The target is a KTSC domain-containing protein from a Betaproteobacteria bacterium.

Target sequence: MQQKRFSSGAIRTASYKAAEQELELTFNHGGMKLYRSVPAAVWERFCAAPNPASYWEDRIAEEYPERQLAAASKSGARAKLDSLFGAPEDANHKA

Starting nanobody, numbered sequentially like the target: EVQLVESGGGLVQPGGSLRLSCAASGFTFSSYTHAWFRQAPGKEREFVAESTRRGTLVYGASVVGRFTMSRDDSKNTVYLQMNSLRAEDTAVYYCAAALGLGGGDNYDYWGQGTLVTVSS

In silico complex, binder last:
């Protein structure tokens, strides 16, 4: 797993799992986003970008699927509700 | 038909400057990510620079601080201004374009390249 901390801008940290092609961003205002299917070349350019937040908006946020678990179930409550009602949101990992 | 045509390559002395152009046709220029790559003889293709469709710029580590990419939407043209040239910058330079559909480093269209030779 590769990590980068940003000294300024909207993004506080980024973590990348090359084997899973998953990119996790944490933001200075709070909140977290997880993106799937992010190629290593895109991660490398994101890390090298003079303005990483702009690069994220242009090449990542609209091009790669965002995993909704962190946004939709900011706590375990959403996952627990899905388990109780059998809703498929966490089951999207299985489908 | 999509076409990308590079121009501006040539022979230049170390420390010199050169400006490459890439004229694009056959697609909505402003909707694409544009990039420059280069390939020296016997080496793998190397990323040089990228401009996202909204104009965010990224450079390869070997050229950052020396090269500047820009675009002119009215002329459907991207540029690469190369300053402080070194012998290791000798390569065929290619421009490329992609719609940005999550394909990573898979650019949809490539030019045929323009040769840059940096030699004293």
């Amino acid at each position: 797993m590769q990590q980068k901390r940003f000294s300024s801008g909207a993004i506080r940290t980024a973590s990348y799992k090359a084997a899973e092609q998953e990119l996790e961003l944490t933001f200075n205002h709070g909140g977290m986003k997880l993106y799937r299917s992010v190629p290593a070349a895109v991660w490398e350019r994101f890390c090298a970008a003079p303005n990483p937040a702009s690069y994220w908006e242009d090449r990542i946020a609209e091009e790669y699927p965002e995993r909704q678990l962190a946004a939709a179930s900011k706590s375990g409550a959403r996952a627990k509700l899905d388990s109780l009602f059998g809703a498929p949101e966490d089951a999207n990992h299985k489908a | 038909e999509v076409q990308l045509v590079e121009s501006g390559g040539g022979l230049v002395q170390p420390g010199g400057s050169l400006r490459l152009s890439c004229a694009a046709s056959g697609f909505t220029f402003s909707s694409y990510t544009h990039a420059w790559f280069r390939q020296a003889p016997g080496k793998e293709r190397e990323f040089v620079a990228e401009s996202t469709r909204r104009g965010t710029l990224v450079y390869g580590a070997s050229v950052v601080g020396r090269f500047t990419m820009s675009r002119d939407d009215s002329k459907n043209t991207v540029y690469l201004q190369m300053n402080s040239l070194r012998a290791e910058d000798t390569a065929v330079y290619y421009c490329a374009a992609a719609l940005g559909l999550g394909g990573g480093d898979n650019y949809d269209y490539w030019g045929q390249g323009t040769l840059v030779t940096v030699s004293s």

All structures and binding effects described here were computed, and none was measured.

The first step, Thr56Tyr in CDR2, gave a predicted interface worse than that of the template, the best design so far. Threonine had rested against the target's Ser54 and Tyr55 and hydrogen-bonded to Asp58. Tyrosine reached further, to the target's Ala49–Asn51 loop, but gave up that bond, which its new contacts apparently could not replace. It was dropped.

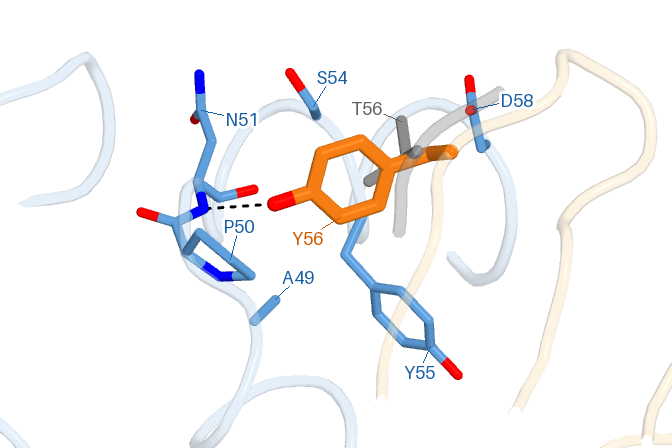
Thr56Tyr near target Asn51, Tyr55 and Asp58, with the old side chain gray, the new one orange and target residues blue. Only one of the repeated predictions is pictured each time, with dashes for its possible hydrogen bonds; the discussion ignores those that don't recur across predictions.

The variant with Thr33Ser, Arg54Leu, Gly104Ala and Asp105Thr was predicted to bind far less tightly, with no reliable docking position. It removed two salt bridges, from binder Arg54 to target Asp58 and from binder Asp105 to target Arg45. Those losses were plausible causes, though neither was isolated here.

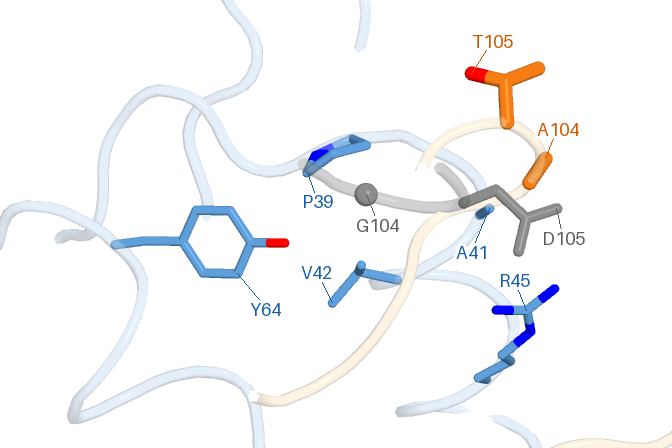
Gly104Ala and Asp105Thr overlaid on the earlier pose, near target Ala41 and Arg45.

Adding Val58Met, Leu101Gly, Gly102Gln and Tyr107Met was expected to weaken binding greatly, and the complex could not be modelled with confidence. The three CDR3 residues had only grazed the target, whereas Val58 in CDR2 had nestled against the target's Arg45, Ala48, Ala49 and Tyr55. Methionine may have fitted poorly there.

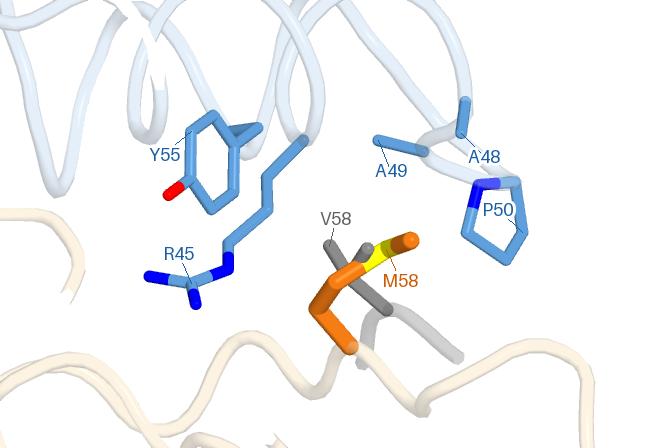
Val58Met beside target Arg45, Ala48, Ala49 and Tyr55.

With Arg53Lys, Ala98Thr, Leu101Val and Gly104Asn, the predicted interface improved, and this became the template. Lys53 kept the salt bridge to target Glu62, while Thr98 and Val101 made no lasting contact. Position 104 lost its backbone hydrogen bond to target Arg59, but binder Asp105 gained a salt bridge to that arginine and contacts with target Pro39 and Val42. CDR3 seemed to have resettled, with no single substitution clearly responsible.

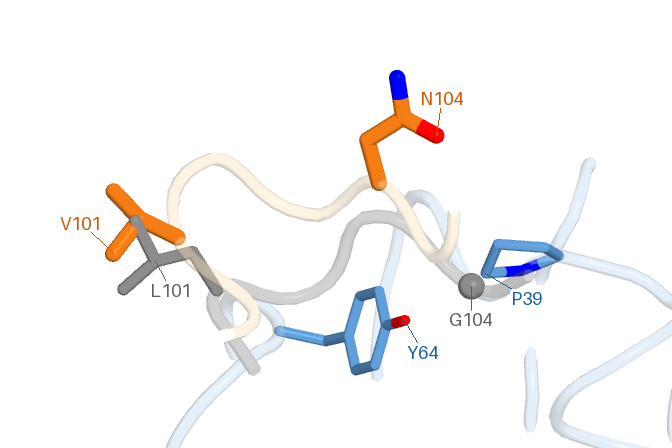
Gly104Asn and Leu101Val near target Pro39 and Tyr64, with the old binder overlaid on the new pose.

The Arg54Met variant was predicted to bind less tightly than the new template. The CDR2 arginine had by now paired with both Asp58 and Glu62 on a target helix. Methionine still lay against Asp58 but formed neither salt bridge, suggesting that a long side chain needed a charge here too.

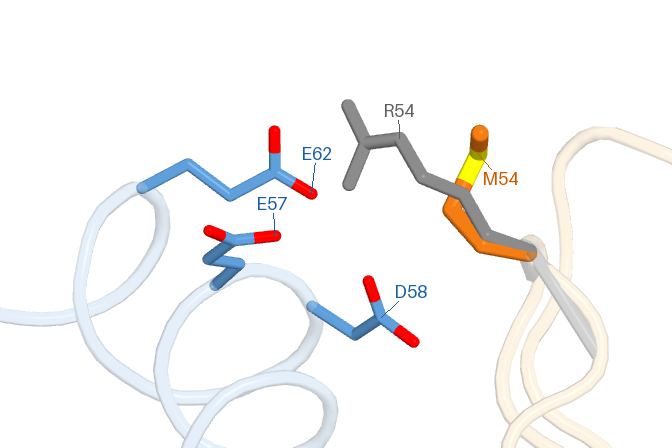
Arg54Met near target Asp58 and Glu62.

Introducing Thr98Glu and Asp105Gln into CDR3 was expected to weaken binding. Glu98 gained a salt bridge to the target's Arg59 but sat near the like-charged Glu63. Neutral Gln105 lost aspartate's bridges to target Arg45 and Arg59, along with its packing. Either change could have outweighed the new pairing.

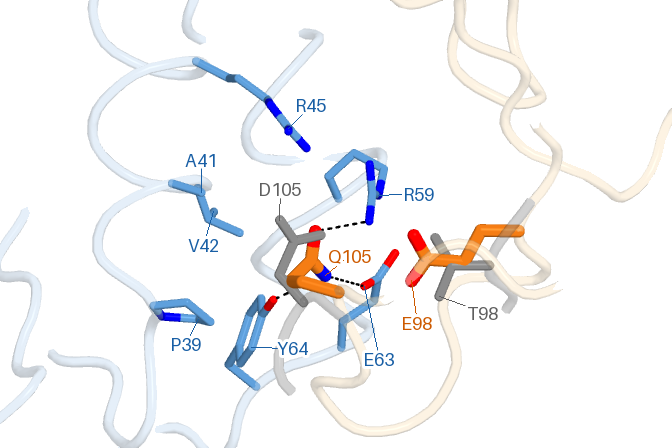
Asp105Gln and Thr98Glu near target Arg45, Arg59 and Glu63.

The predicted interface for Glu50Tyr with Tyr59Met, both in CDR2, was far worse, with no dependable pose. Binder Tyr59 had been peripheral, but Glu50 had bridged the target's Arg45 and Arg59 and hydrogen-bonded to Tyr55. Replacing this central acid with a bulky neutral ring was the likelier cause.

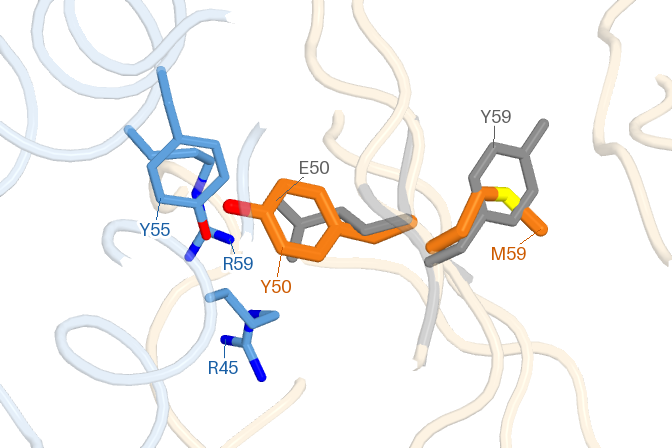
Glu50Tyr and Tyr59Met overlaid on the earlier pose, near target Arg45, Tyr55 and Arg59.

The Arg54His variant bound less tightly in the prediction. Histidine is shorter than arginine and mostly uncharged at neutral pH. Like methionine, it kept contact with target Asp58 and lost both salt bridges, again pointing to charge.

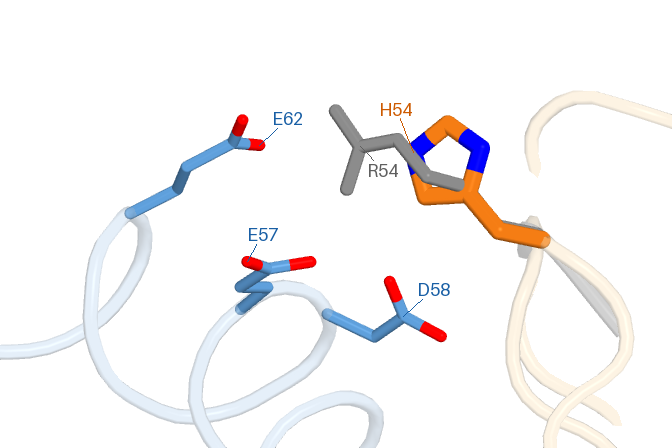
Arg54His near target Asp58 and Glu62.

Adding Arg54Asn and Asp105Tyr was expected to make binding much weaker. Both residues lost their salt bridges, and the nanobody shifted, bringing Tyr105 against the target's His29. Even the unchanged binder Glu50 lost its bonds to target Arg45 and Tyr55.

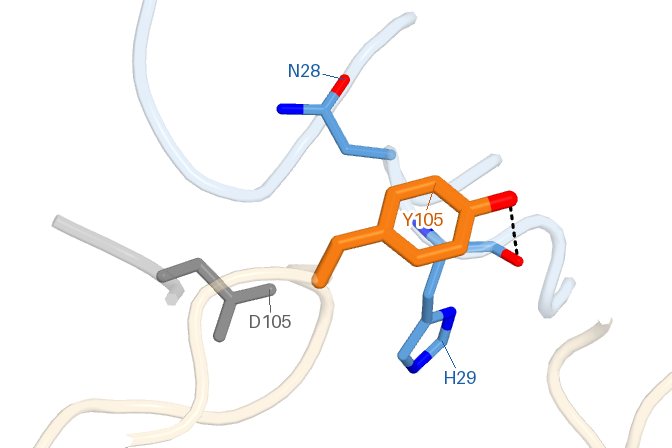
Asp105Tyr near target Asn28 and His29, with the old binder overlaid on the new pose.

For Thr52Trp with Leu99Lys, the predicted interface was far worse, and the placement became uncertain. Leu99 in CDR3 had only brushed target Glu63. Thr52 in CDR2 had sat against the target's Tyr55, Asp58 and Arg59, hydrogen-bonding to Asp58, in a space probably too tight for tryptophan.

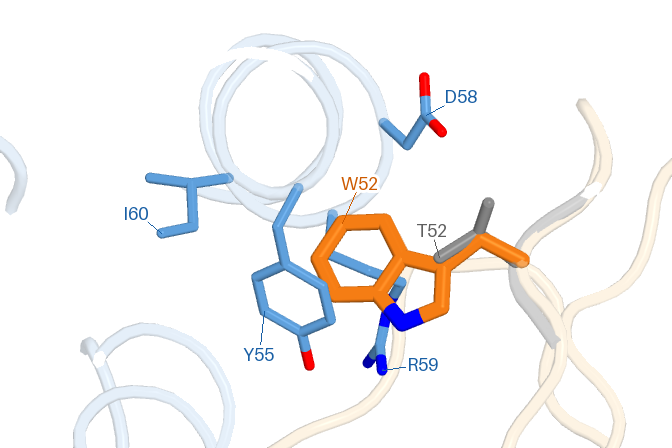
Thr52Trp overlaid on the earlier pose, near target Tyr55, Asp58 and Arg59.

The Thr56Asp variant was predicted to bind far less tightly and found no convincing pose. It put a negative charge where a hydroxyl had bonded to the target's Asp58. Repulsion could explain why it fared worse than tyrosine had.

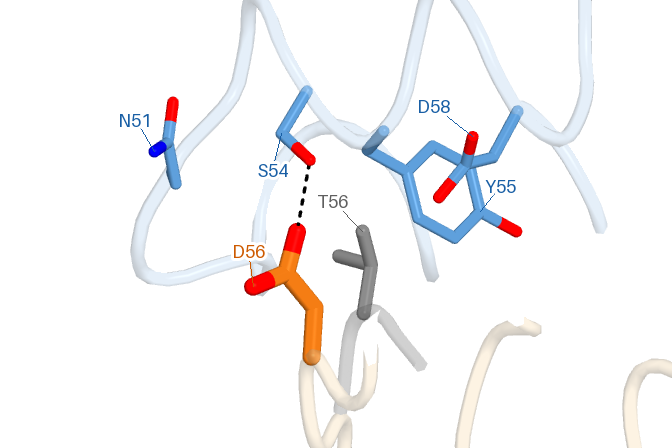
Thr56Asp near target Ser54, Tyr55 and Asp58.

Introducing Asn106Gly into CDR3 was expected to tighten binding, and it entered the template. Asparagine had made no steady contact, whereas glycine formed a backbone hydrogen bond to target Arg59. Binder Val101 gained backbone bonds to target Glu63 and Tyr64, while Asp105 lost its packing and its salt bridge to target Arg45. Glycine's conformational freedom probably let the loop present its main chain to the target.

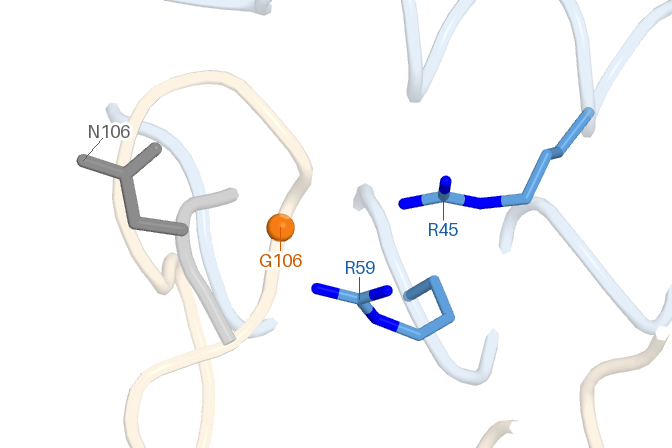
Asn106Gly near target Arg45 and Arg59.

The predicted interface for Thr56Ile, Leu57Ile, Val58Leu and Asp105Ile was far worse, with no trustworthy arrangement. Binder Leu57 had been marginal, and Asp105 now bonded through its backbone. Removing the Thr56 hydroxyl and enlarging Val58 were the more likely problems, although their effects could not be separated.

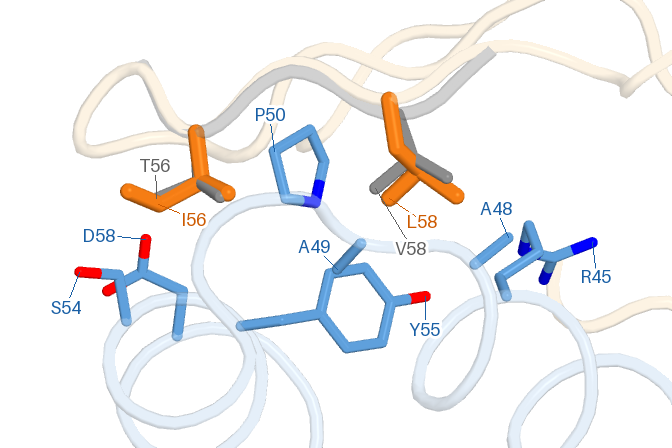
Val58Leu and Thr56Ile overlaid on the earlier pose, near target Ala48, Tyr55 and Asp58.

The variant with Thr33Ser and Asp105Val was predicted to bind more tightly and became the template. Ser33 in CDR1 touched target Arg59 less than threonine had. Val105 kept the backbone hydrogen bond to target Arg45, and binder Tyr107 came to rest against that arginine. The acid at 105 had apparently become dispensable once CDR3 rearranged, though the contacts did not reveal which substitution helped.

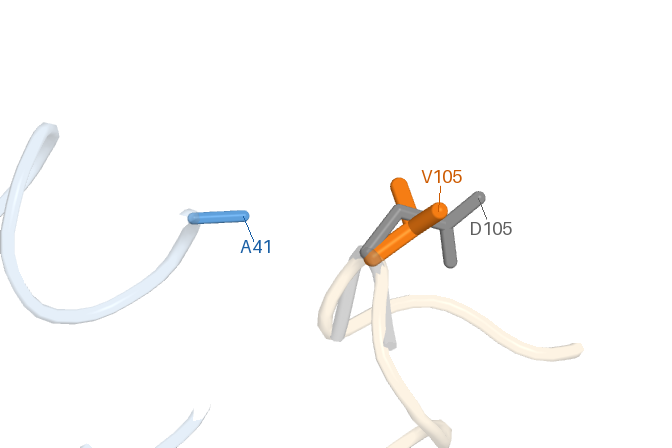
Asp105Val beside target Ala41.

Adding Thr52Ile, Arg54Thr, Leu99Phe and Tyr107Asn was expected to weaken binding severely, and no reliable complex emerged. The set removed the Thr52 hydroxyl and the Arg54 charge, both directed at target Asp58, as well as the ring lying against target Arg45. Any of these could have contributed.

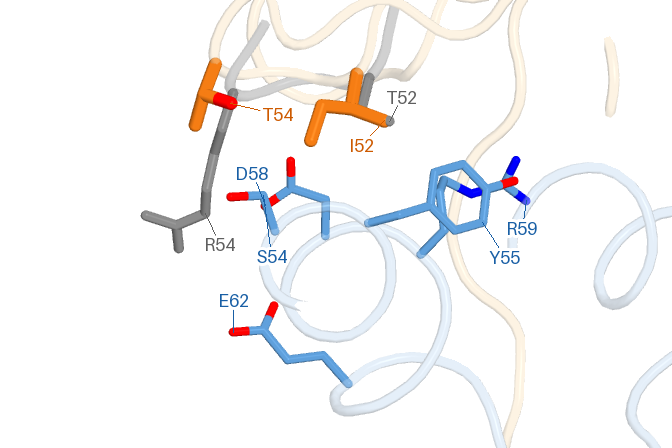
Thr52Ile and Arg54Thr overlaid on the earlier pose, near target Asp58 and Glu62.

The predicted interface for Val58Pro was far worse, again without a settled pose. Valine had fitted between the target's Arg45, Ala48, Ala49 and Tyr55. Proline has a different shape and no backbone NH, so it may have spoiled that fit or distorted CDR2.

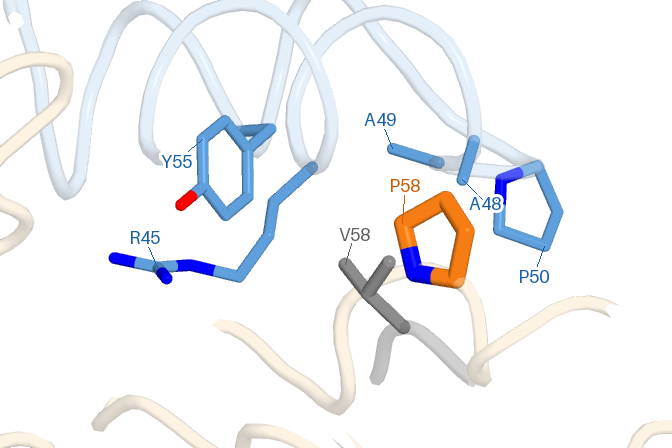
Val58Pro overlaid on the earlier pose, near target Arg45, Ala48, Ala49 and Tyr55.

The Gly100Thr variant was predicted to bind less tightly. Threonine pressed against target Glu63, which glycine had only skimmed, so the contacts did not explain the decline. The branched side chain may have restricted the CDR3 backbone.

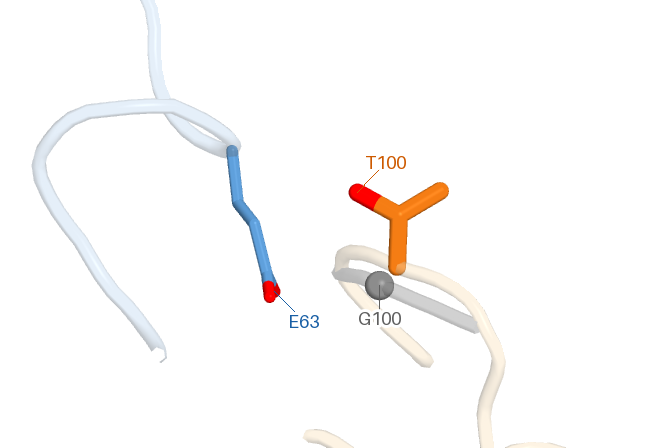
Gly100Thr beside target Glu63.

Introducing Val101Pro was expected to leave binding about the same, and valine was retained. Proline kept the packing against target Glu63 and Tyr64 and the backbone bonds to Arg59 and Tyr64. It lost the bond to Glu63, perhaps offsetting this by stiffening the loop.

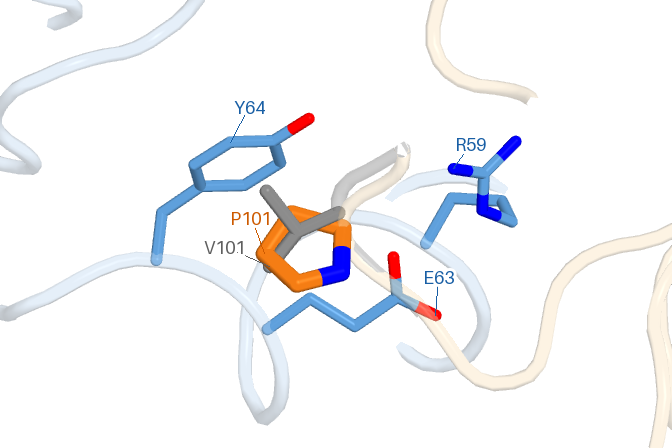
Val101Pro near target Arg59, Glu63 and Tyr64.

The best design carried Thr33Ser, Arg53Lys, Ala98Thr, Leu101Val, Gly104Asn, Asp105Val and Asn106Gly. It had a confidently modelled interface and was predicted to bind far better than the starting nanobody.

Final sequence: EVQLVESGGGLVQPGGSLRLSCAASGFTFSSYSHAWFRQAPGKEREFVAESTKRGTLVYGASVVGRFTMSRDDSKNTVYLQMNSLRAEDTAVYYCAATLGVGGNVGYDYWGQGTLVTVSS

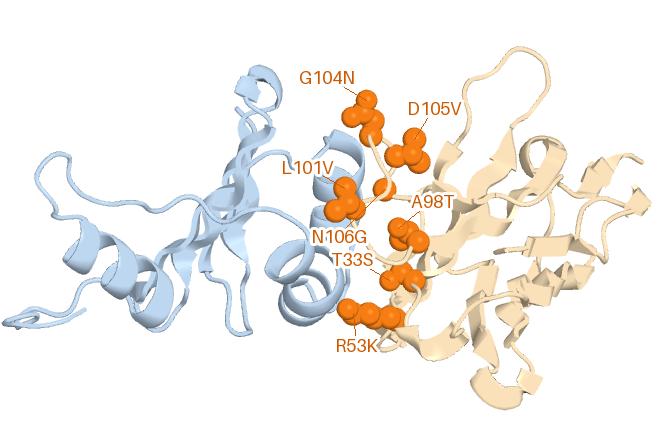
The final complex, with the target pale blue, the binder pale orange and side chains that differ from the start shown as orange spheres.

Overall, the predictions favored a CDR2 that matched the charges on the target's helices. Binder Glu50 supplied an acid for target Arg45 and Arg59, Arg54 supplied a long cation for Asp58 and Glu62, and either lysine or arginine at 53 paired with Glu62. Small hydroxyl side chains at binder positions 52 and 56 suited target Asp58. A compact valine at 58 suited the patch around target Tyr55, while framework Phe47 and CDR3 Tyr107 provided rings against target Arg45.

In CDR3, the predictions favored main-chain bonding to the target's Arg45, Arg59, Glu63 and Tyr64, with glycine at 100 and 106, valine or proline at 101, and valine acceptable at 105 once Gly106 was present. They argued against neutralizing binder position 54, putting an acid or a large ring at 56, and placing proline at 58. Less certainly, because these came only in combinations, they also disfavored replacing Glu50 or enlarging the binder's side chains at 52 and 58.